# Minibinder substitutions against ComFB

The target is competence protein ComFB from Spongiibacter.

Target sequence: MFLSEDVHNFMEALVEEEFSRRNLPSQYERSYLEDLFCLSLNALPAKYVRHALDMRMYMSPEERGELELQVRKAVENASEILRRDRRSENRDD

Starting binder sequence: SREEAAIKILKGLLTIVLEEKLLFYKLENSGKKSPSQIAEMEATIENARVALHKAYKAAKKGDEKNYEKYLKKAIAAIEKLKKLTAQ

In silico complex, binder last:
């Protein structure tokens, strides 16, 4: 029995929701989305849960709003990092 | 148990709300809906989520009266949301 199959980082679901809210999958290739996803998650504290729906039911509206704002900011910051890196790469100087 | 059955119902309804939320994002991004339509959908999603949370708390306490009250509110909000997203 492997515990990693039964425990999940809830923040992954929240980042994917933010990607959907921003309509990012229709705008960018998978490699960019994977980079953005990793950068966003690495900037967020992990929240390991056994069942994501249970966590969503448990959270108060205030707690949910706080997490959603934290995720939104992390995705924005990660987007800016990737935008700057692509600009630096393209300028070559 | 009664609590388990009650929570299973709420999980099913929450899954529907999350699916409608994704559809809402597509509609918002499409530009085909007016600002007032978007605001109404957003408020209805929030009403559903809040009602489900309150029903969950009532179920955990064994408070059947408030569970039924907030379950009904959640169902009504979901029905309204489906109509709004179908337009």

All structures and binding effects described here are computed predictions rather than measurements.

## K21N

With K21N, the binder is predicted to bind far more tightly than the starting design. On binder helix 1, K21 forms salt bridges with target E17 and E68, whereas asparagine makes no lasting contact. Binder R49 also loses its bridge to target E68, while binder H53 gains a hydrogen bond to the backbone of target Y58. These changes do not readily explain so large a gain. This variant becomes the reference, the best design so far, on which further substitutions are made.

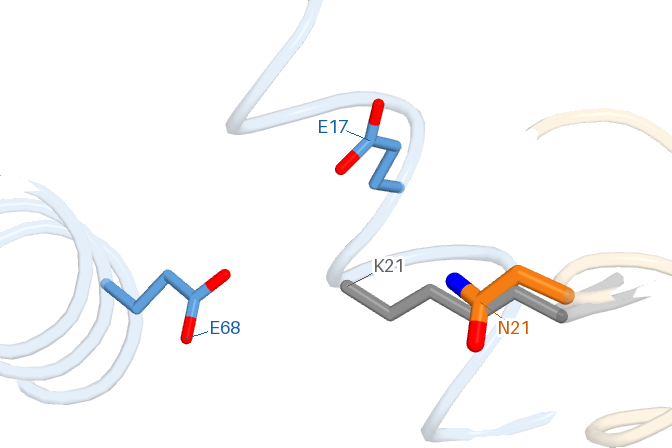
K21N beside target E17 and E68, with the old side chain gray, the new one orange and target residues blue. Only one of the repeated predictions is pictured each time, with dashes for its possible hydrogen bonds; a bond that most other predictions lack is treated as absent in the text.

## L10E, L14I, Y25D and E46D

Predicted affinity is far lower with L10E, L14I, Y25D and E46D, and no reliable bound structure emerges. In the reference, binder L10 and L14 cover target M57, binder Y25 rests against target S20 and R21, and binder E46 pairs with target R64. Putting a charge beside the methionine may be costly, but the substitutions cannot be judged separately.

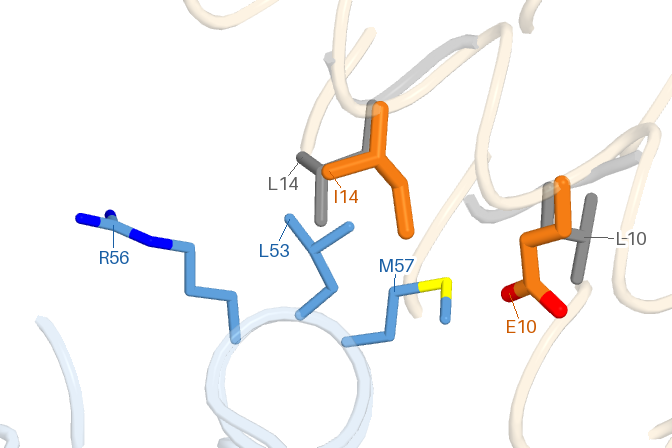
L14I and L10E overlaid on the reference pose, with target L53, R56 and M57.

## I7R, K11T, L14N and R49K

The variant carrying I7R, K11T, L14N and R49K is predicted to bind much worse. Binder R7 gains a salt bridge to target D54 as position 11 loses one, and binder K49 stays against target R64. Binder L14 touches target L53, R56 and M57, but the polar N14 keeps only M57. Reduced hydrophobic packing plausibly contributes to the loss.

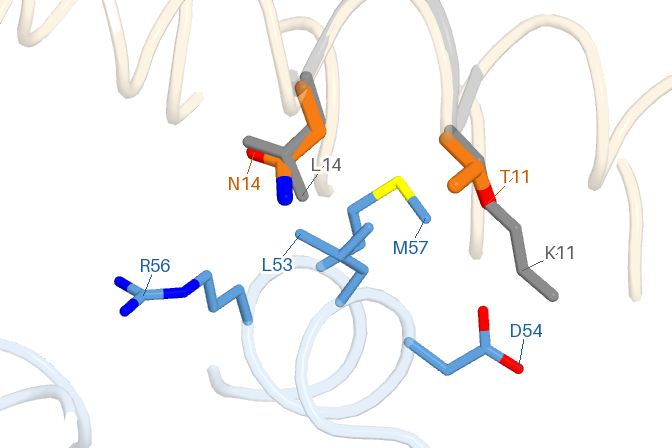
K11T and L14N with target L53, D54, R56 and M57.

## L22E and Y25W

L22E and Y25W together leave predicted affinity about the same. Binder L22 only grazes target S20, while glutamate hydrogen-bonds to it. The larger ring of binder W25 keeps the tyrosine's contacts with target S20 and R21 and extends to E17, and binder Y56 now touches target D54. The added contacts bring no clear benefit, so the reference stands.

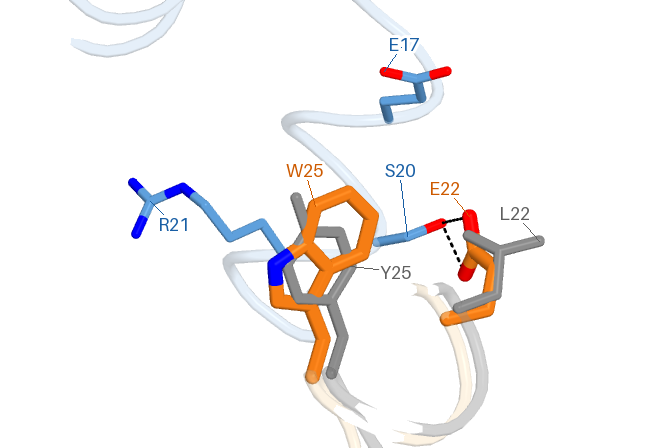
Y25W and L22E with target E17, S20 and R21.

## L22E, Y25W, I78V and K82E

When L22E and Y25W are joined by I78V and K82E, the binder is predicted to bind better than the reference. The interface changes match those of the previous variant, which points to the added pair as the difference. Both lie on binder helix 3 and make no persistent target contact before or after, so any effect is presumably indirect, perhaps through helix packing or overall charge. All four substitutions are carried forward.

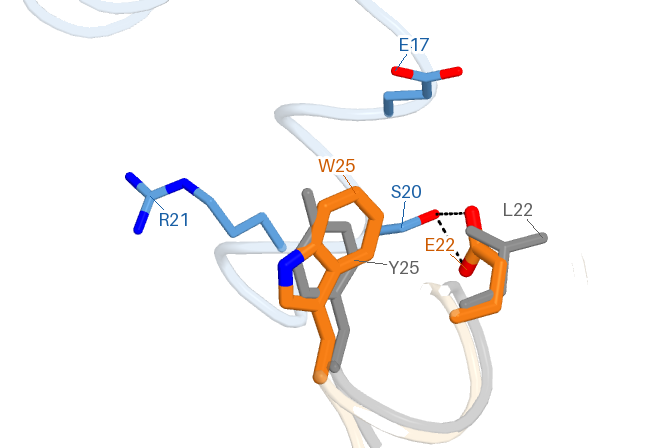
Y25W and L22E alongside target E17, S20 and R21.

## N21R and R49F

Predicted affinity is higher with N21R and R49F. Binder R21 forms the salt bridges to target E17 and E68 that asparagine lacks, although it lies near the positive target R56. On helix 2, binder R49 sits close to the like charges of target R56 and R64; phenylalanine keeps the packing against R64 without that repulsion. Either change could be responsible, and both enter the reference.

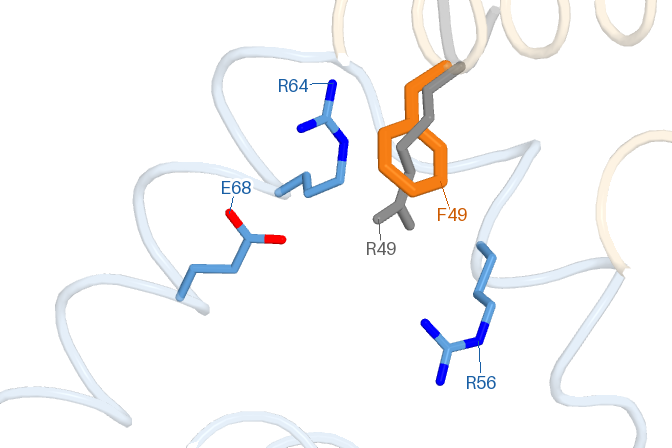
R49F with target R56, R64 and E68.

## K33R and F49L

A binder with K33R and F49L is predicted to bind about as well as the reference. Binder position 33 is in a loop and makes no regular target contact with either side chain. Binder L49 lies against target R64 as phenylalanine does, suggesting that an aromatic ring is not essential there. Neither substitution is kept.

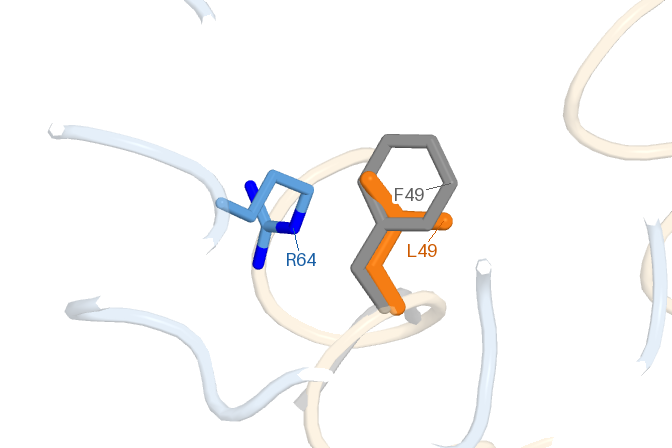
F49L beside target R64.

## K11I

K11I alone makes predicted affinity far lower, and the binder can no longer be placed reliably on the target. In the reference, binder K11 lies along target L53 and forms a salt bridge with target D54. Isoleucine is shorter, branched and uncharged, so the loss probably reflects a need for lysine's reach and charge.

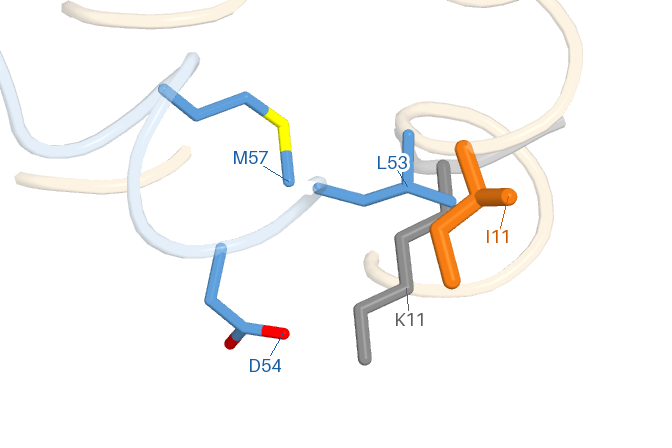
K11I overlaid on the reference pose, with target L53, D54 and M57.

## L14Y, L18I, N29L and V50D

Combining L14Y, L18I, N29L and V50D gives a variant predicted to bind more weakly. Binder positions 14 and 18 keep their target partners. Binder L29 touches target N23 but cannot make the asparagine's hydrogen bond to the backbone of target R21. Binder V50 sits against target P61, which the charged D50 hardly reaches. These two losses are plausible causes, though neither is tested alone.

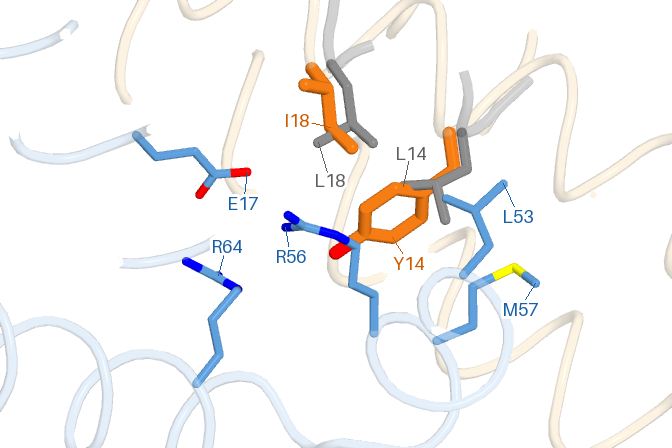
L14Y and L18I with target E17, L53, R56, M57 and R64.

## E22Y and H53I

With E22Y and H53I, the binder is predicted to bind far worse, and its bound position is uncertain. In the reference, binder H53 hydrogen-bonds to the backbone of target M57, Y58 and M59 and nestles against M59, S60 and P61. An isoleucine side chain cannot form such bonds. That is a likely cost, though replacing binder E22, which bonds to target S20, may add to it.

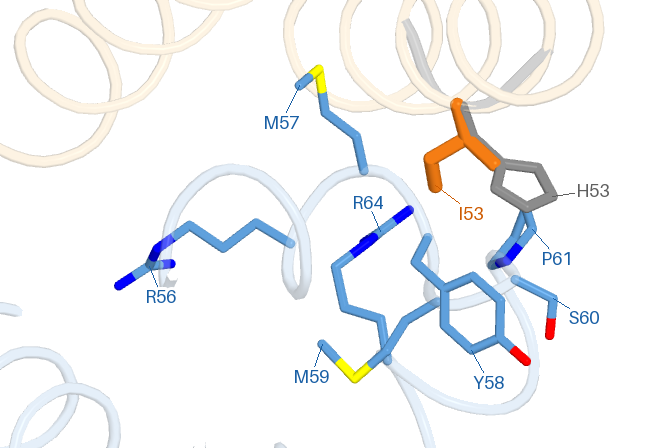
H53I overlaid on the reference pose, with target R56 through P61 and R64.

## L14Y

On its own, L14Y leaves predicted affinity essentially unchanged and is not adopted. Tyrosine covers target L53, R56 and M57 just as leucine does, so this site appears to accept a larger side chain with ample nonpolar surface. The earlier loss with L14Y therefore probably involves its companion substitutions.

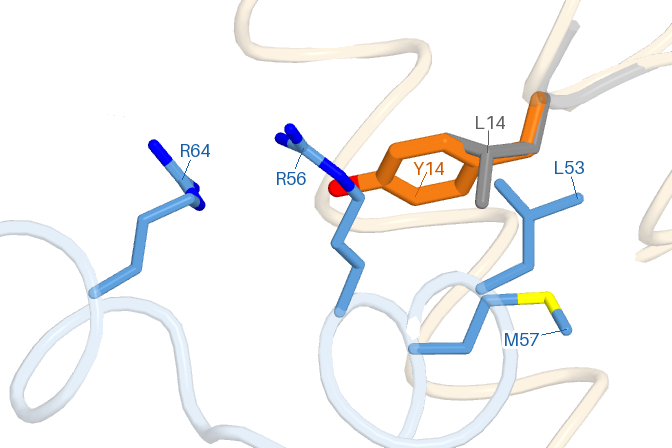
L14Y with target L53, R56, M57 and R64.

## K11F and E46D

The K11F and E46D variant is predicted to bind worse. Binder D46, though shorter than glutamate, retains the salt bridge to target R64. Binder F11 spreads over target L53, D54 and M57 but gives up the lysine's bridge to D54. Together with K11I, this suggests that nonpolar contact does not make up for that charge pair.

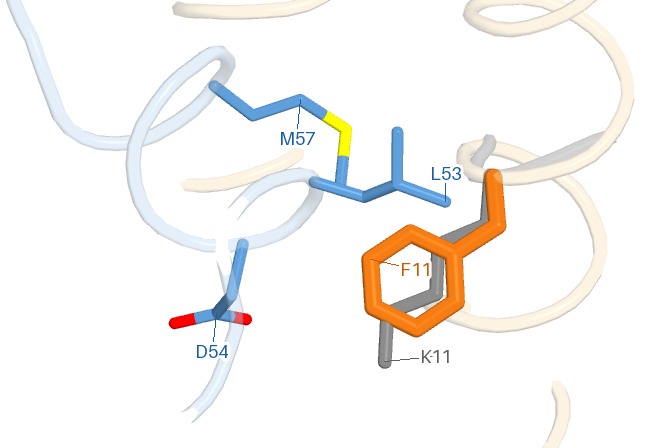
K11F with target L53, D54 and M57.

## T15N, W25Y, N29Q and H53Y

Predicted affinity is lower after T15N, W25Y, N29Q and H53Y. Binder Y53 still lies against target M59, S60 and P61 but lacks the histidine's backbone hydrogen bonds. Binder Q29 likewise trades the bond to the target R21 backbone for contact with target N23. Binder Y25 no longer reaches target E17, and binder Y56 loses its bond to target D54. The missing hydrogen bonds may outweigh the closer fit of binder N15 against target L53.

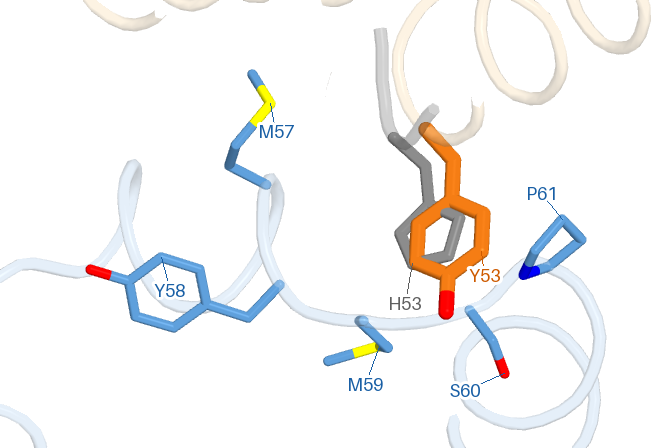
H53Y with target M57, Y58, M59, S60 and P61.

## L14Q, R21K, E22L and K72D

L14Q, R21K, E22L and K72D yield a binder predicted to bind much more weakly. Binder Q14 hydrogen-bonds to the backbone of target L53 but loses contact with target M57. The bonds from binder E22 to target S20 and from binder Y56 to target D54 also disappear. Binder K21 preserves the arginine's salt bridges, and position 72 stays off the interface. As with L14N, a polar amide on a largely hydrophobic patch is a reasonable suspect.

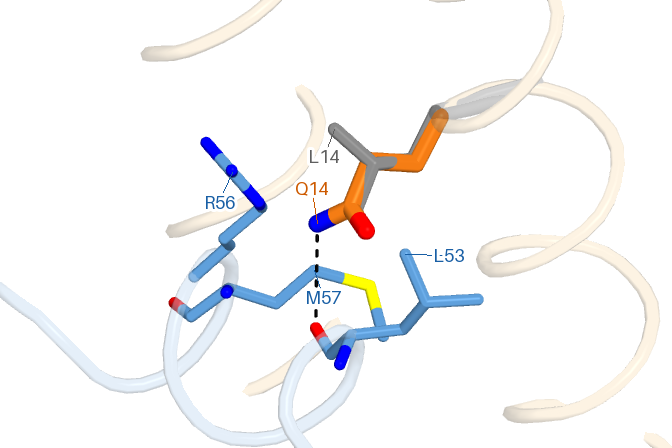
L14Q with target L53, R56 and M57.

## L14R

With L14R as the only substitution, predicted affinity is far lower. Arginine keeps contact with target R56 but leaves target L53 and M57, forming a salt bridge with D54 instead. Binder K11 loses its hold on target L53 and D54, and binder Y56 loses its hydrogen bond to D54. The new charge pair seems to displace existing interactions while sacrificing the leucine's hydrophobic packing.

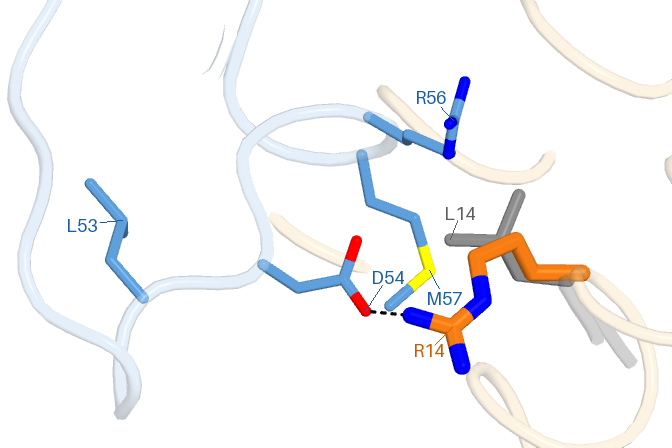
L14R with target L53, D54, R56 and M57.

## E46Q, V50R, L52F and Y56F

The helix 2 variant with E46Q, V50R, L52F and Y56F is predicted to bind much worse. Neutral binder Q46 loses the salt bridge to target R64. Binder F56 still meets target M57 and Y58 but has no hydroxyl to bond with target D54. Binder R50 stays on target P61 and adds a bridge to target E62, apparently too little to compensate. Binder position 52 only brushes target M57 in either form.

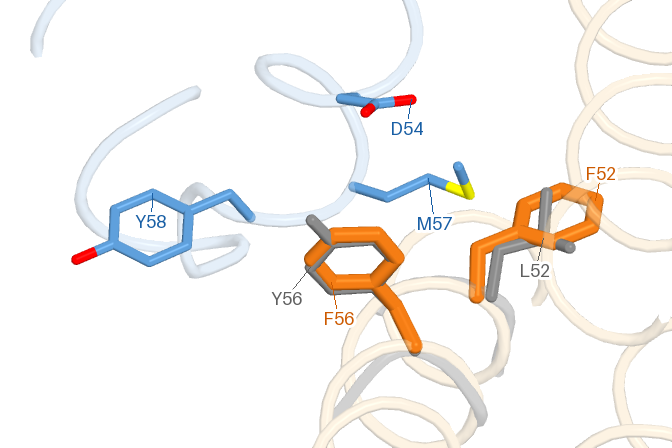
Y56F and L52F with target D54, M57 and Y58.

## R21N, W25K, V50F and Y56L

Predicted affinity is much lower with R21N, W25K, V50F and Y56L, and the model gives no dependable complex. The substitutions remove the binder groups that pair with target E17, E68 and D54. Judging from the reference, they would also put a lysine near target R21 and a bulky ring against target P61. Any of these could contribute.

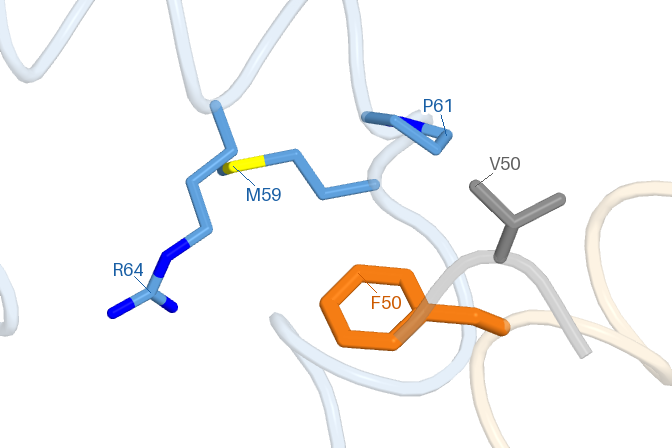
V50F overlaid on the reference pose, with target M59, P61 and R64.

## T15V and Y56L

A binder bearing T15V and Y56L is predicted to bind more weakly. Binder V15 gains contact with target L53, as does binder K60 with target Y58. Binder L56 still touches target M57 and Y58 but no longer engages D54, and binder H53 loses its bonds to the target M57 and Y58 backbone. The tyrosine may thus help position the neighboring histidine, although Y56L is not tested alone.

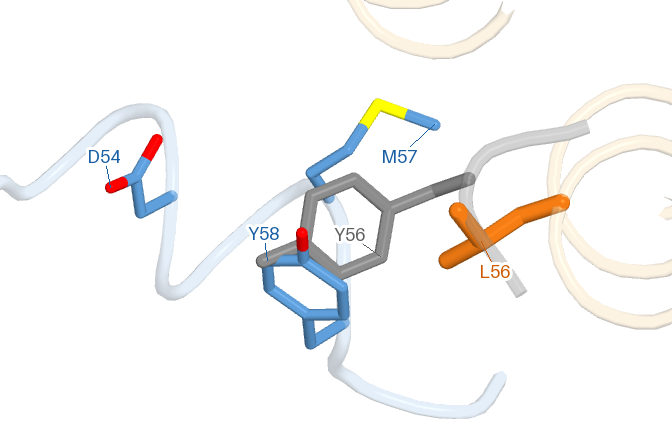
Y56L with target D54, M57 and Y58.

## The final design and what ComFB wants from a binder

The best design overall carries K21R (by way of asparagine), L22E, Y25W, R49F, I78V and K82E. It is predicted to bind far more tightly than the starting design, with a confidently modelled interface.

Final binder sequence: SREEAAIKILKGLLTIVLEERELFWKLENSGKKSPSQIAEMEATIENAFVALHKAYKAAKKGDEKNYEKYLKKAIAAVEKLEKLTAQ

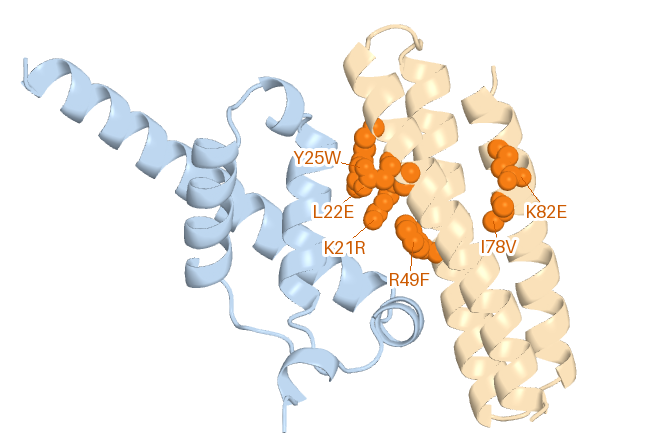
The final complex, with the target pale blue, the binder pale orange and side chains that differ from the start as orange spheres.

The predictions favor a nonpolar center, with binder L10, L14 and L18 covering the patch formed by target L53, R56 and M57. Position 14 accepts leucine or tyrosine. Around this center they favor specific polar partners: binder K11 and Y56 for target D54, binder H53 for the backbone of target M57 to M59, and binder N29 for the backbone of target R21.

The favored binder also has valine at 50 against target P61, an acid at 46 and an uncharged hydrophobic residue at 49 beside target R64. Binder R21, E22 and W25 face the target surface comprising E17, S20, R21 and E68. Position 21 may depend on its neighbors, since asparagine is predicted to do far better than lysine in the starting design. Apart from positions 11, 14 and 21, these preferences rest on grouped substitutions.

The predictions argue against arginine or small amides at binder position 14, hydrophobic replacements for K11, and variants that give up the hydrogen bonds of H53 or Y56. Variants with a charge at position 10 or 50 also fare poorly. An added salt bridge or extra packing does not by itself mean higher predicted affinity.